The surface this antibody Fv covers on YaaI, a UPF0412 protein from Salmonella typhimurium, combines largely hydrophobic strands with a neighbouring loop and scattered positive charges.

Target: NDHKILGVIAMPRNETNDLTLKIPVCRIVKRIQLTADHGDIELSGASVYFKTARSASQSLNVPSSIKEGQTTGWININSDNDNKRCVSKITFSGHTVNSSDMARLKVIGDD

Starting binder: VH: QVQLQESGPGLVKPSQTLSLTCSFSGFSISTSGQGFGWIRQPSGKGLEWLAHIEWNGDTDYNPSLKSRLTISKDTSKNQVSLKITSVTAADTAVYFCARIVSSEYGIDSWGQGTLVTVSS VL: DIQMTQSTSSLSASVGDRVTITCRASQSVTTNLNWYQQKPGKAVKLLIYWLFLLQSGVPSRFSGSGSGTDYTLTISSLQQEDFATYFCQQSFDDPPTFGQGTKLEIK

Backbone model:
């Protein structure tokens, strides 16, 4: 089993841009999945950032809604062929719905 | 089972270079997504992160100490080393080596620590 | 550097008590907050990472939470084996920094 937890973001109830998941040790990740817990999550965008100086960000095609307990399908991360583009940061824009608390966006990676 | 073992000199004189080695067993330090580092704890004080080196060779240093620190790895020996130059009494501490696995994002494995005393 | 402050250095409680240990950051560290347990003669143990997640083998009586710059570790029903020193640690920005520790003493 190669899936790894990349991190967890607590989603505010108000729409918030560029909520940042910093990855402490840069990691090669070919795709991610998202899970919502403690509420539903609406996403308006996501981007992945790479550590290498050659790297730009990549916009991610995330679903606009994740229901509590739902796990998305795999979302691909493009990398160049030299396998030196490791992920250092992922940002998400969105908010929590259908909860008085902040939902938790768990980010799972596969390499 | 992952094991981390520090090796250090015990006693170092002021102005000398302190050299520490951490030997890892149970996995290869070349394994993707892992970081290896050093943390120290002066007597009666809190923990201070010093440096880490990542599986791909990237290094990060505590900025307040960066000019005196060098972290390196030797993959053939499965070891990570730290040098601290120009030591003073302020460098007296227990030194821990540590592993960070990206999937866990904390320091998931710590060595037992090795005491280094800087004294004339 | 982000300063992590554990203003309580020592805390006494009885077996069965609900215990909270607090940590304050000089700025928000979002969910990049870990908790560690240190016992004499034993290796330091990661308890909680990403603010909420229990490390494998950690009992469910431990939990983490945070709001703003204030972060807490909660032990819902204190057990004999829980007396130890507890540290918070941020990994939001370099260098990673630790709280000073809170020693939990069981009466």
């Amino acid at each position: 089993n190669d899936h790894k937890i990349l991190g967890v973001i607590a989603m505010p109830r108000n729409e918030t841009n560029d909520l940042t998941l910093k990855i402490p040790v840069c990691r090669i990740v070919k795709r991610i999945q998202l899970t919502a817990d403690h509420g539903d999550i609406e996403l308006s965008g996501a981007s992945v950032y790479f550590k290498t100086a050659r790297s730009a960000s990549q916009s991610l095609n995330v679903p606009s809604s994740i229901k509590e307990g739902q796990t998305t399908g795999w979302i691909n991360i493009n990398s160049d062929n030299d396998n030196k583009r490791c992920v250092s940061k992922i940002t998400f824009s969105g908010h929590t719905v259908n909860s008085s608390d902040m939902a938790r966006l768990k980010v799972i990676g596969d390499d | 089972q992952v094991q981390l073992q520090e090796s250090g000199p015990g006693l170092v004189k002021p102005s000398q270079t302190l050299s520490l080695t951490c030997s890892f067993s149970g996995f290869s330090i070349s394994t993707s997504g892992q970081g290896f580092g050093w943390i120290r704890q002066p007597s009666g004080k809190g923990l201070e992160w010093l440096a880490h080196i990542e599986w791909n060779g990237d290094t990060d240093y505590n900025p307040s100490l960066k000019s005196r620190l060098t972290i390196s790895k030797d993959t053939s020996k499965n070891q990570v080393s730290l040098k601290i130059t120009s030591v003073t009494a302020a460098d007296t501490a227990v030194y821990f080596c540590a592993r960070i696995v990206s999937s866990e994002y904390g320091i998931d494995s710590w060595g037992q620590g090795t005491l280094v005393t800087v004294s004339s | 550097d982000i300063q992590m402050t554990q203003s309580t250095s020592s805390l006494s409680a009885s077996v069965g008590d609900r215990v909270t240990i607090t940590c304050r950051a000089s700025q928000s560290v979002t969910t990049n907050l870990n908790w560690y347990q240190q016992k004499p003669g034993k290796a330091v143990k990661l308890l909680i990472y990403w603010l909420f997640l229990l490390q494998s083998g950690v009992p469910s009586r431990f939990s983490g939470s945070g709001s703003g710059t204030d972060y807490t570790l909660t032990i819902s029903s204190l057990q004999q084996e829980d007396f130890a020193t507890y540290f918070c640690q941020q990994s939001f920005d370099d260098p990673p920094t630790f709280g000073q520790g809170t020693k939990l003493e069981i009466k």

All structures here are computed, and each substitution's effect is inferred from those predictions rather than measured. Numbering runs sequentially along each chain. Binder residues are marked heavy or light, and unmarked residues are the target's. Each round starts from the best design so far, the reference.

Q: Round 1 tries heavy S103Q and light Y49F. The serine contacts K4, and the tyrosine grazes I5. Is binding lost?

A: Yes, predicted binding declines. Glutamine still meets K4, but phenylalanine leaves I5 and heavy S102 loses its hydrogen bond to R27. Other bonds to R27 form, so the cause is unclear.

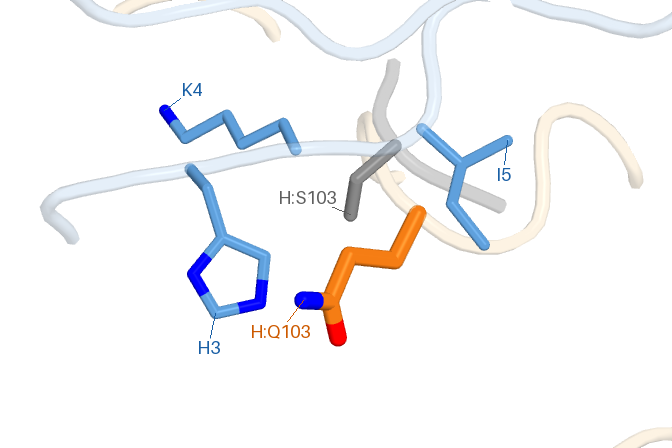
Heavy S103Q beside H3, K4 and I5, with the old side chain gray, the new orange and target residues blue. In every panel, a dashed line is a polar contact in that particular model; only those that persist from model to model count as bonds in the text.

Q: Round 2 tries heavy S102F and light L53F. The serine hydrogen-bonds to R27, and the leucine rests against I5 and V8. Does this variant at least equal the reference?

A: No, it is predicted to fall far short. Heavy F102 reaches L6, I23 and R27 without that bond, light F53 keeps only V8, and light W50 loses V8 and L21. The added bulk may disturb strand packing.

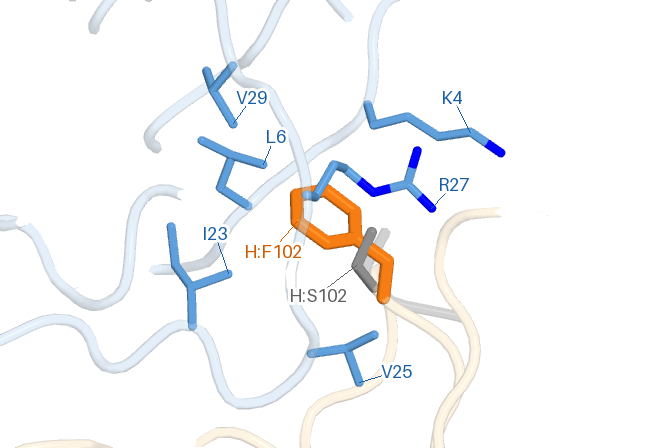
Heavy S102F near L6, I23 and R27.

Q: Round 3 tries heavy W55Y and light D94T. The tryptophan bonds to the C26 backbone and touches I28, while the aspartate skims K22. Would you expect this to help engagement?

A: Yes, it should help, and this becomes the reference. Neither new residue makes a lasting contact. The binder shifts, bringing heavy Y105 against V25 and light F92 against K22, which may outweigh the salt bridges lost at K51.

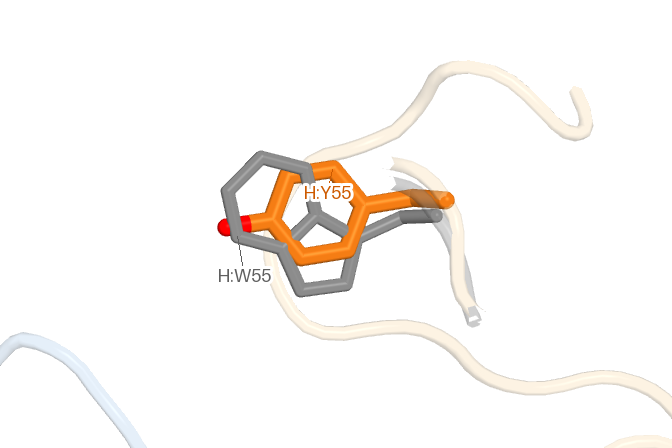
Heavy W55Y, with the old binder overlaid on the new pose and no target residue close enough to draw.

Q: Round 4 tries heavy S103E/Y105Q. The serine now touches L6 and shares a backbone hydrogen bond with V25, and the tyrosine covers P24 and V25. Does binding suffer?

A: No, predicted binding is preserved, and the reference stays. In a shifted pose, glutamate forms salt bridges with K4 and R27, while glutamine bonds to the V25 backbone. These may simply compensate for the serine's contacts.

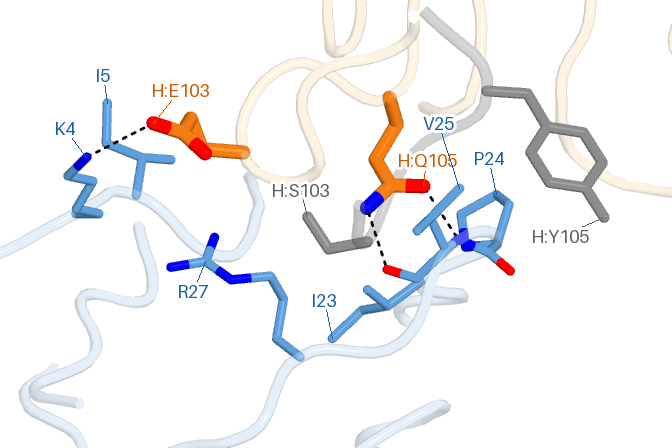
Heavy S103E/Y105Q near K4, V25 and R27, with the old binder overlaid.

Q: Round 5 tries heavy Q34T and light N32F. The glutamine has no stable contact, and the asparagine bonds to the K22 backbone. Does this measure up to the reference?

A: No, it is predicted to be far worse, and the binder cannot be placed reliably. Phenylalanine's side chain cannot make that hydrogen bond, which is one possible cause.

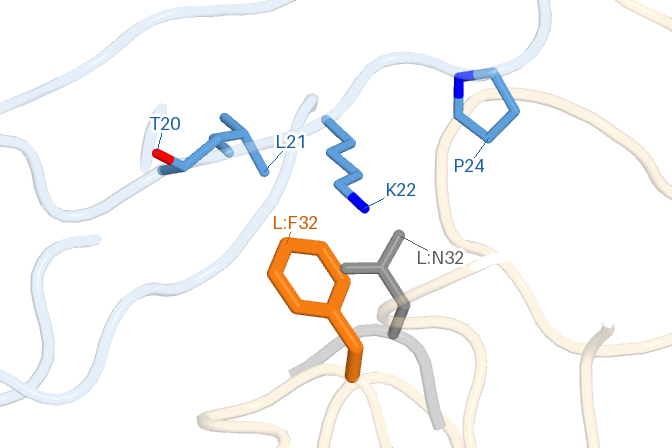
Light N32F near L21, K22 and P24.

Q: Round 6 tries light Y49N/W50K. The tyrosine touches I5, and the tryptophan spans L6, G7, V8 and L21. Should this aid engagement?

A: No, it should hinder it greatly. No trustworthy pose emerges, but trading two rings for polar side chains plausibly leaves the hydrophobic strands uncovered.

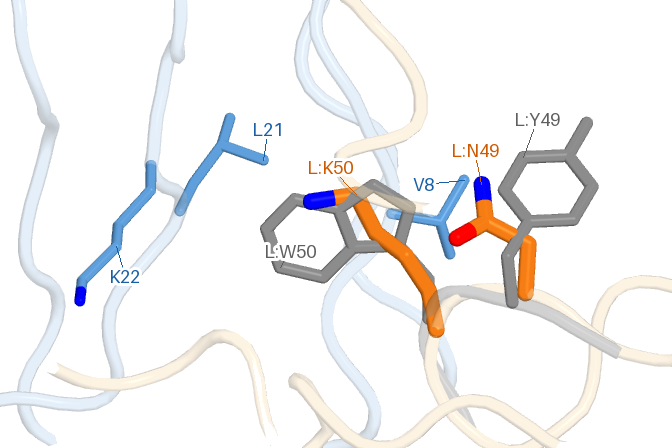
Light Y49N/W50K near V8, L21 and K22, with the old binder overlaid.

Q: Round 7 tries heavy S32R/S103K and light W50T/F92W. Heavy S32 grazes D111, heavy S103 meets L6 and V25, light W50 covers the strands, and light F92 holds K22. Is binding lost?

A: Yes, predicted binding falls steeply, leaving the pose uncertain. Removing light W50 is again suspect, as is adding positive charge near a basic surface.

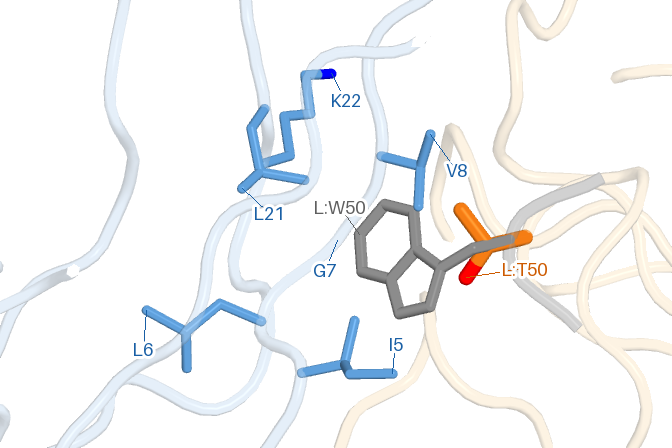
Light W50T near L6, G7, V8 and L21.

Q: Round 8 tries heavy S103F and light F52D. The serine meets L6 and V25, and the phenylalanine lies against V8, A10 and R104. Is this at least as good as the reference?

A: No, the prediction is far poorer, with no dependable pose. Aspartate might pair with R104, but probably suits V8 and A10 badly.

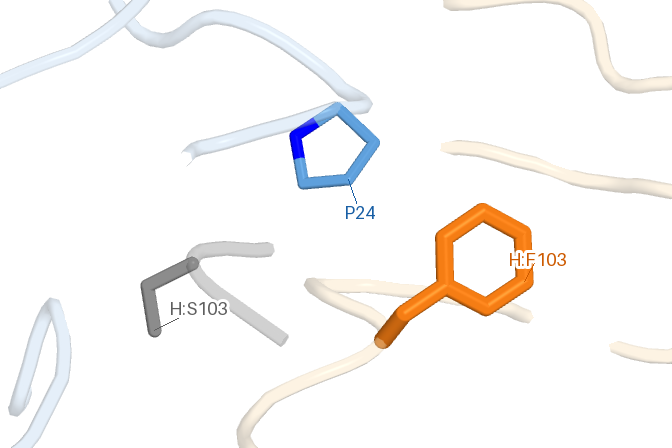
Heavy S103F near P24, with the old binder overlaid.

Q: Round 9 tries heavy Q34N/E54L/S103A and light S91D. Heavy Q34 has no regular partner, heavy E54 touches V25, heavy S103 meets L6 and V25, and light S91 brushes P24. Would you expect better engagement?

A: No, it should weaken. Leucine keeps V25, alanine moves to K4 and I5, and aspartate meets P24. Light T31 and light F52 both stop packing against V8, which may explain the decline.

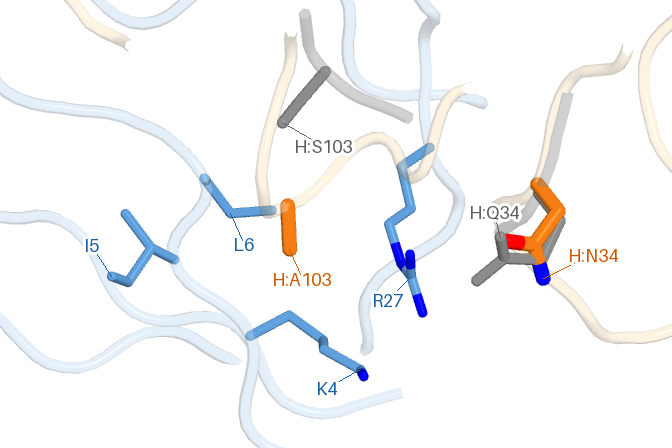
Heavy Q34N/S103A near K4, I5 and R27, with the old binder overlaid.

Q: Round 10 tries heavy S102I and light F52R. The serine bonds to R27, and the phenylalanine covers V8, A10 and R104. Does binding drop?

A: Yes, predicted binding drops sharply, and the pose is unresolved. Isoleucine lacks the serine's hydroxyl, and arginine may be repelled by R104.

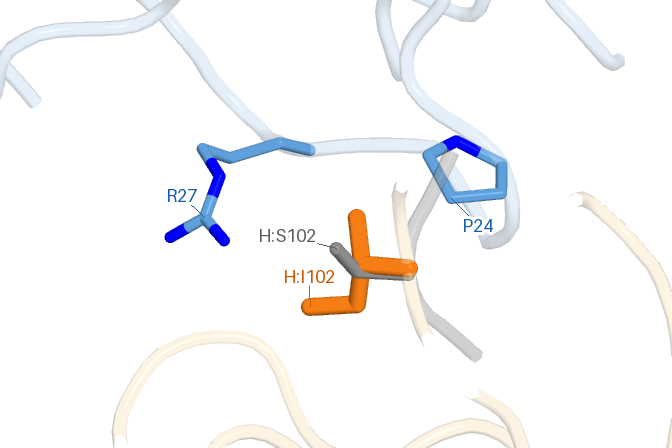
Heavy S102I near P24 and R27, with the old binder overlaid.

Q: Round 11 tries heavy Q34V/S103E. The glutamine makes no consistent contact, and the serine meets L6 and V25. Does this clear the bar set by the reference?

A: No, it is predicted to miss widely. Glutamate pairs with K4, but the binder shifts, taking light W50 off L6 and light L53 off I5. That packing may matter more than the salt bridge.

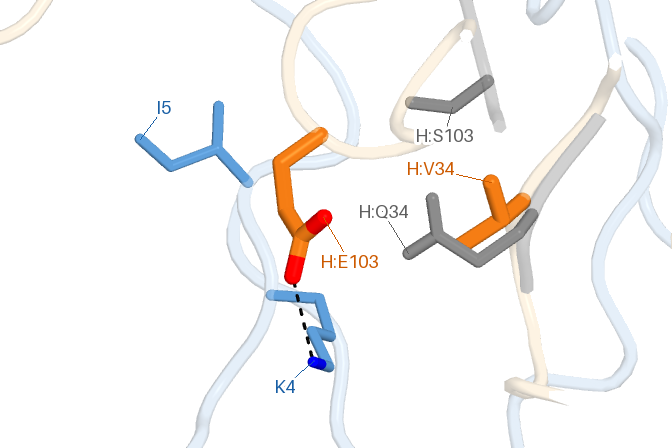
Heavy Q34V/S103E near K4 and I5, with the old binder overlaid.

Q: Round 12 tries heavy Y105W and light S91N. The tyrosine covers P24 and V25, and the serine brushes P24. Should this help the binder engage?

A: No, it should be a large hindrance. In a shifted pose, tryptophan bonds to the I5 and L6 backbones and touches I23 and P24, while asparagine meets P24. Heavy W105 misses V25, but the contacts hardly explain so large a loss.

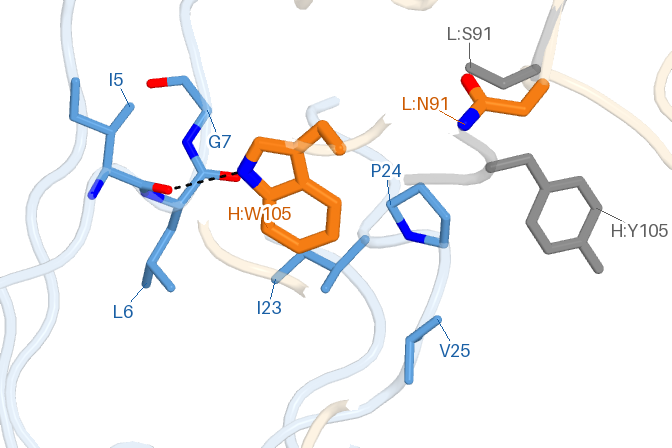
Heavy Y105W and light S91N near I5, L6, I23 and P24, with the old binder overlaid.

Q: Round 13 tries heavy Y105Q and light S91N, again replacing the tyrosine over P24 and V25 and the serine beside P24. Is binding lost?

A: No, predicted binding improves, and this becomes the reference. The pose shifts, asparagine meets P24, and glutamine lies along I23, P24 and V25, bonding to the V25 backbone. Only heavy position 105 differs from round 12, so a slender amide seems to fit this loop better than tryptophan.

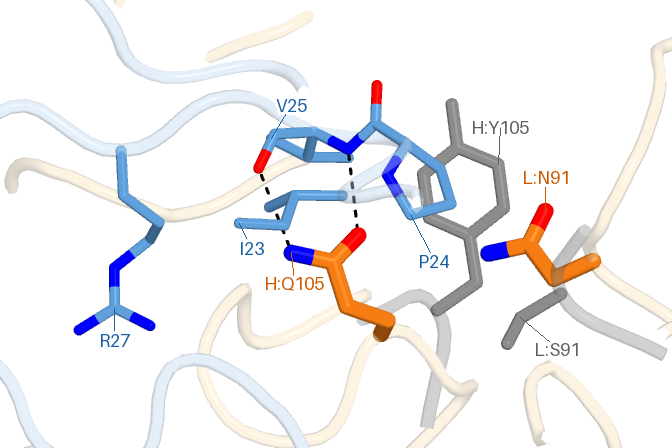
Heavy Y105Q and light S91N near I23, P24 and V25.

Q: Round 14 tries heavy I29L/Q34I/V101G/S103E. Only the serine has a regular contact, now with H3. Does this variant hold its own against the reference?

A: Yes, it is predicted to surpass it slightly, and becomes the reference. Glutamate touches K4 and I5 and bonds to the I5 backbone, heavy I34 grazes V25, and heavy S32 gains a bond to the I28 backbone. These bonds may help, though no single substitution can be credited.

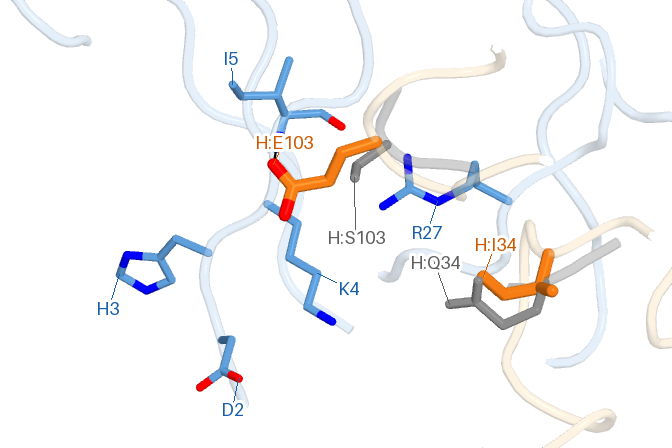
Heavy Q34I/S103E near H3, K4, I5 and R27.

Q: Round 15 tries heavy E103W and light N91F. The glutamate holds K4 and I5, and the asparagine touches P24. Would you expect this to help?

A: No, modelled engagement seems unaffected, and the reference stays. Tryptophan also reaches L6, R27 and V29, while phenylalanine keeps P24. Lost bonds to the I5 and I28 backbones may offset the wider packing.

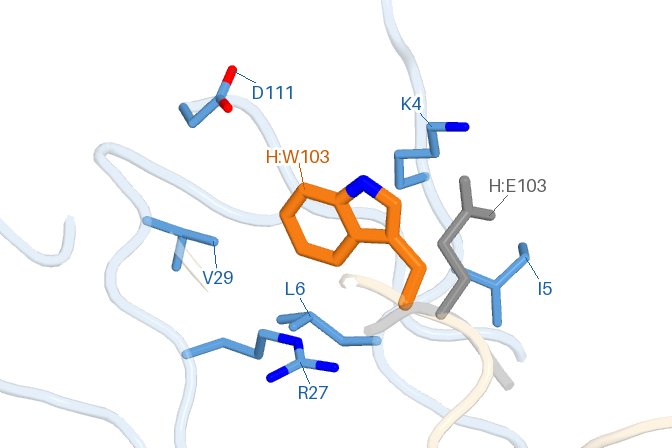
Heavy E103W near K4, I5, L6, R27 and V29.

Q: Round 16 tries heavy S32D/E103S. The serine bonds to the I28 backbone, and the glutamate holds K4 and I5. Does binding weaken?

A: No, predicted binding holds, and the reference stays. Both backbone bonds survive, and aspartate adds salt bridges with K4 and R27. The cost of shedding water from those charges may cancel the benefit.

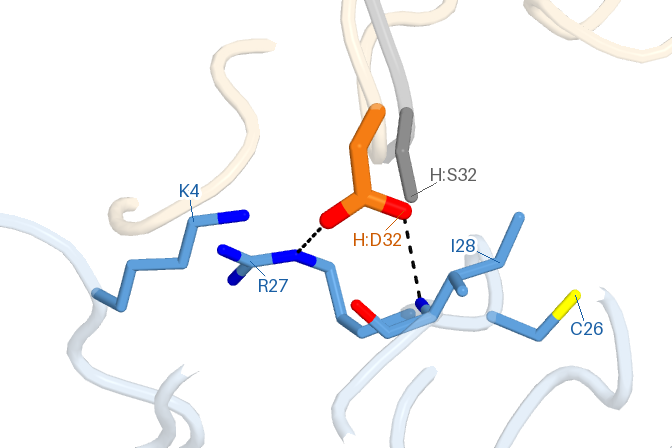
Heavy S32D near K4, R27 and I28.

The best design comes from round 14 and is predicted to bind far better than the start, with a confidently modelled interface. It carries heavy I29L/Q34I/W55Y/V101G/S103E/Y105Q and light S91N/D94T.

Final binder: VH: QVQLQESGPGLVKPSQTLSLTCSFSGFSLSTSGIGFGWIRQPSGKGLEWLAHIEYNGDTDYNPSLKSRLTISKDTSKNQVSLKITSVTAADTAVYFCARIGSEEQGIDSWGQGTLVTVSS VL: DIQMTQSTSSLSASVGDRVTITCRASQSVTTNLNWYQQKPGKAVKLLIYWLFLLQSGVPSRFSGSGSGTDYTLTISSLQQEDFATYFCQQNFDTPPTFGQGTKLEIK

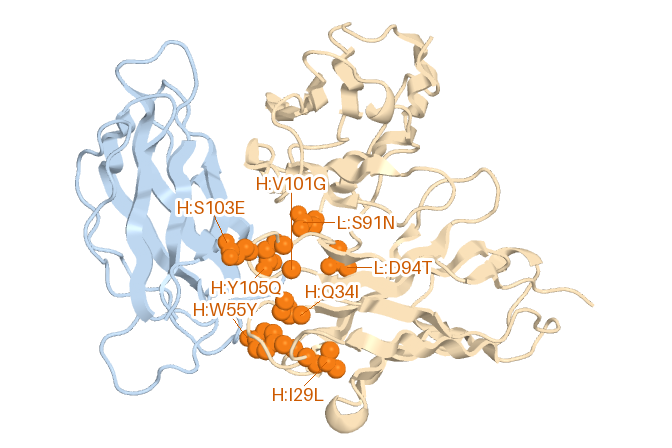
The final complex, with the target pale blue, the binder pale orange and changed side chains as orange spheres.

The predictions favor hydrophobic cover on the strands around V8, supplied by aromatic light W50 and light F52 and aliphatic light L53. Elsewhere they favor polar side chains that reach the target's backbone: light N32 at K22, heavy Q105 at V25, heavy S32 at I28 and heavy E103 at I5. A small heavy S102 sits against R27.

They disfavor variants that put charged or small polar residues in place of light W50 or light F52, bulky hydrophobic groups at heavy 102 or light 32, or tryptophan at heavy 105, although most of these came with other substitutions. Extra salt bridges to K4 and R27 bring no evident predicted gain, so strand packing and backbone hydrogen bonds come first.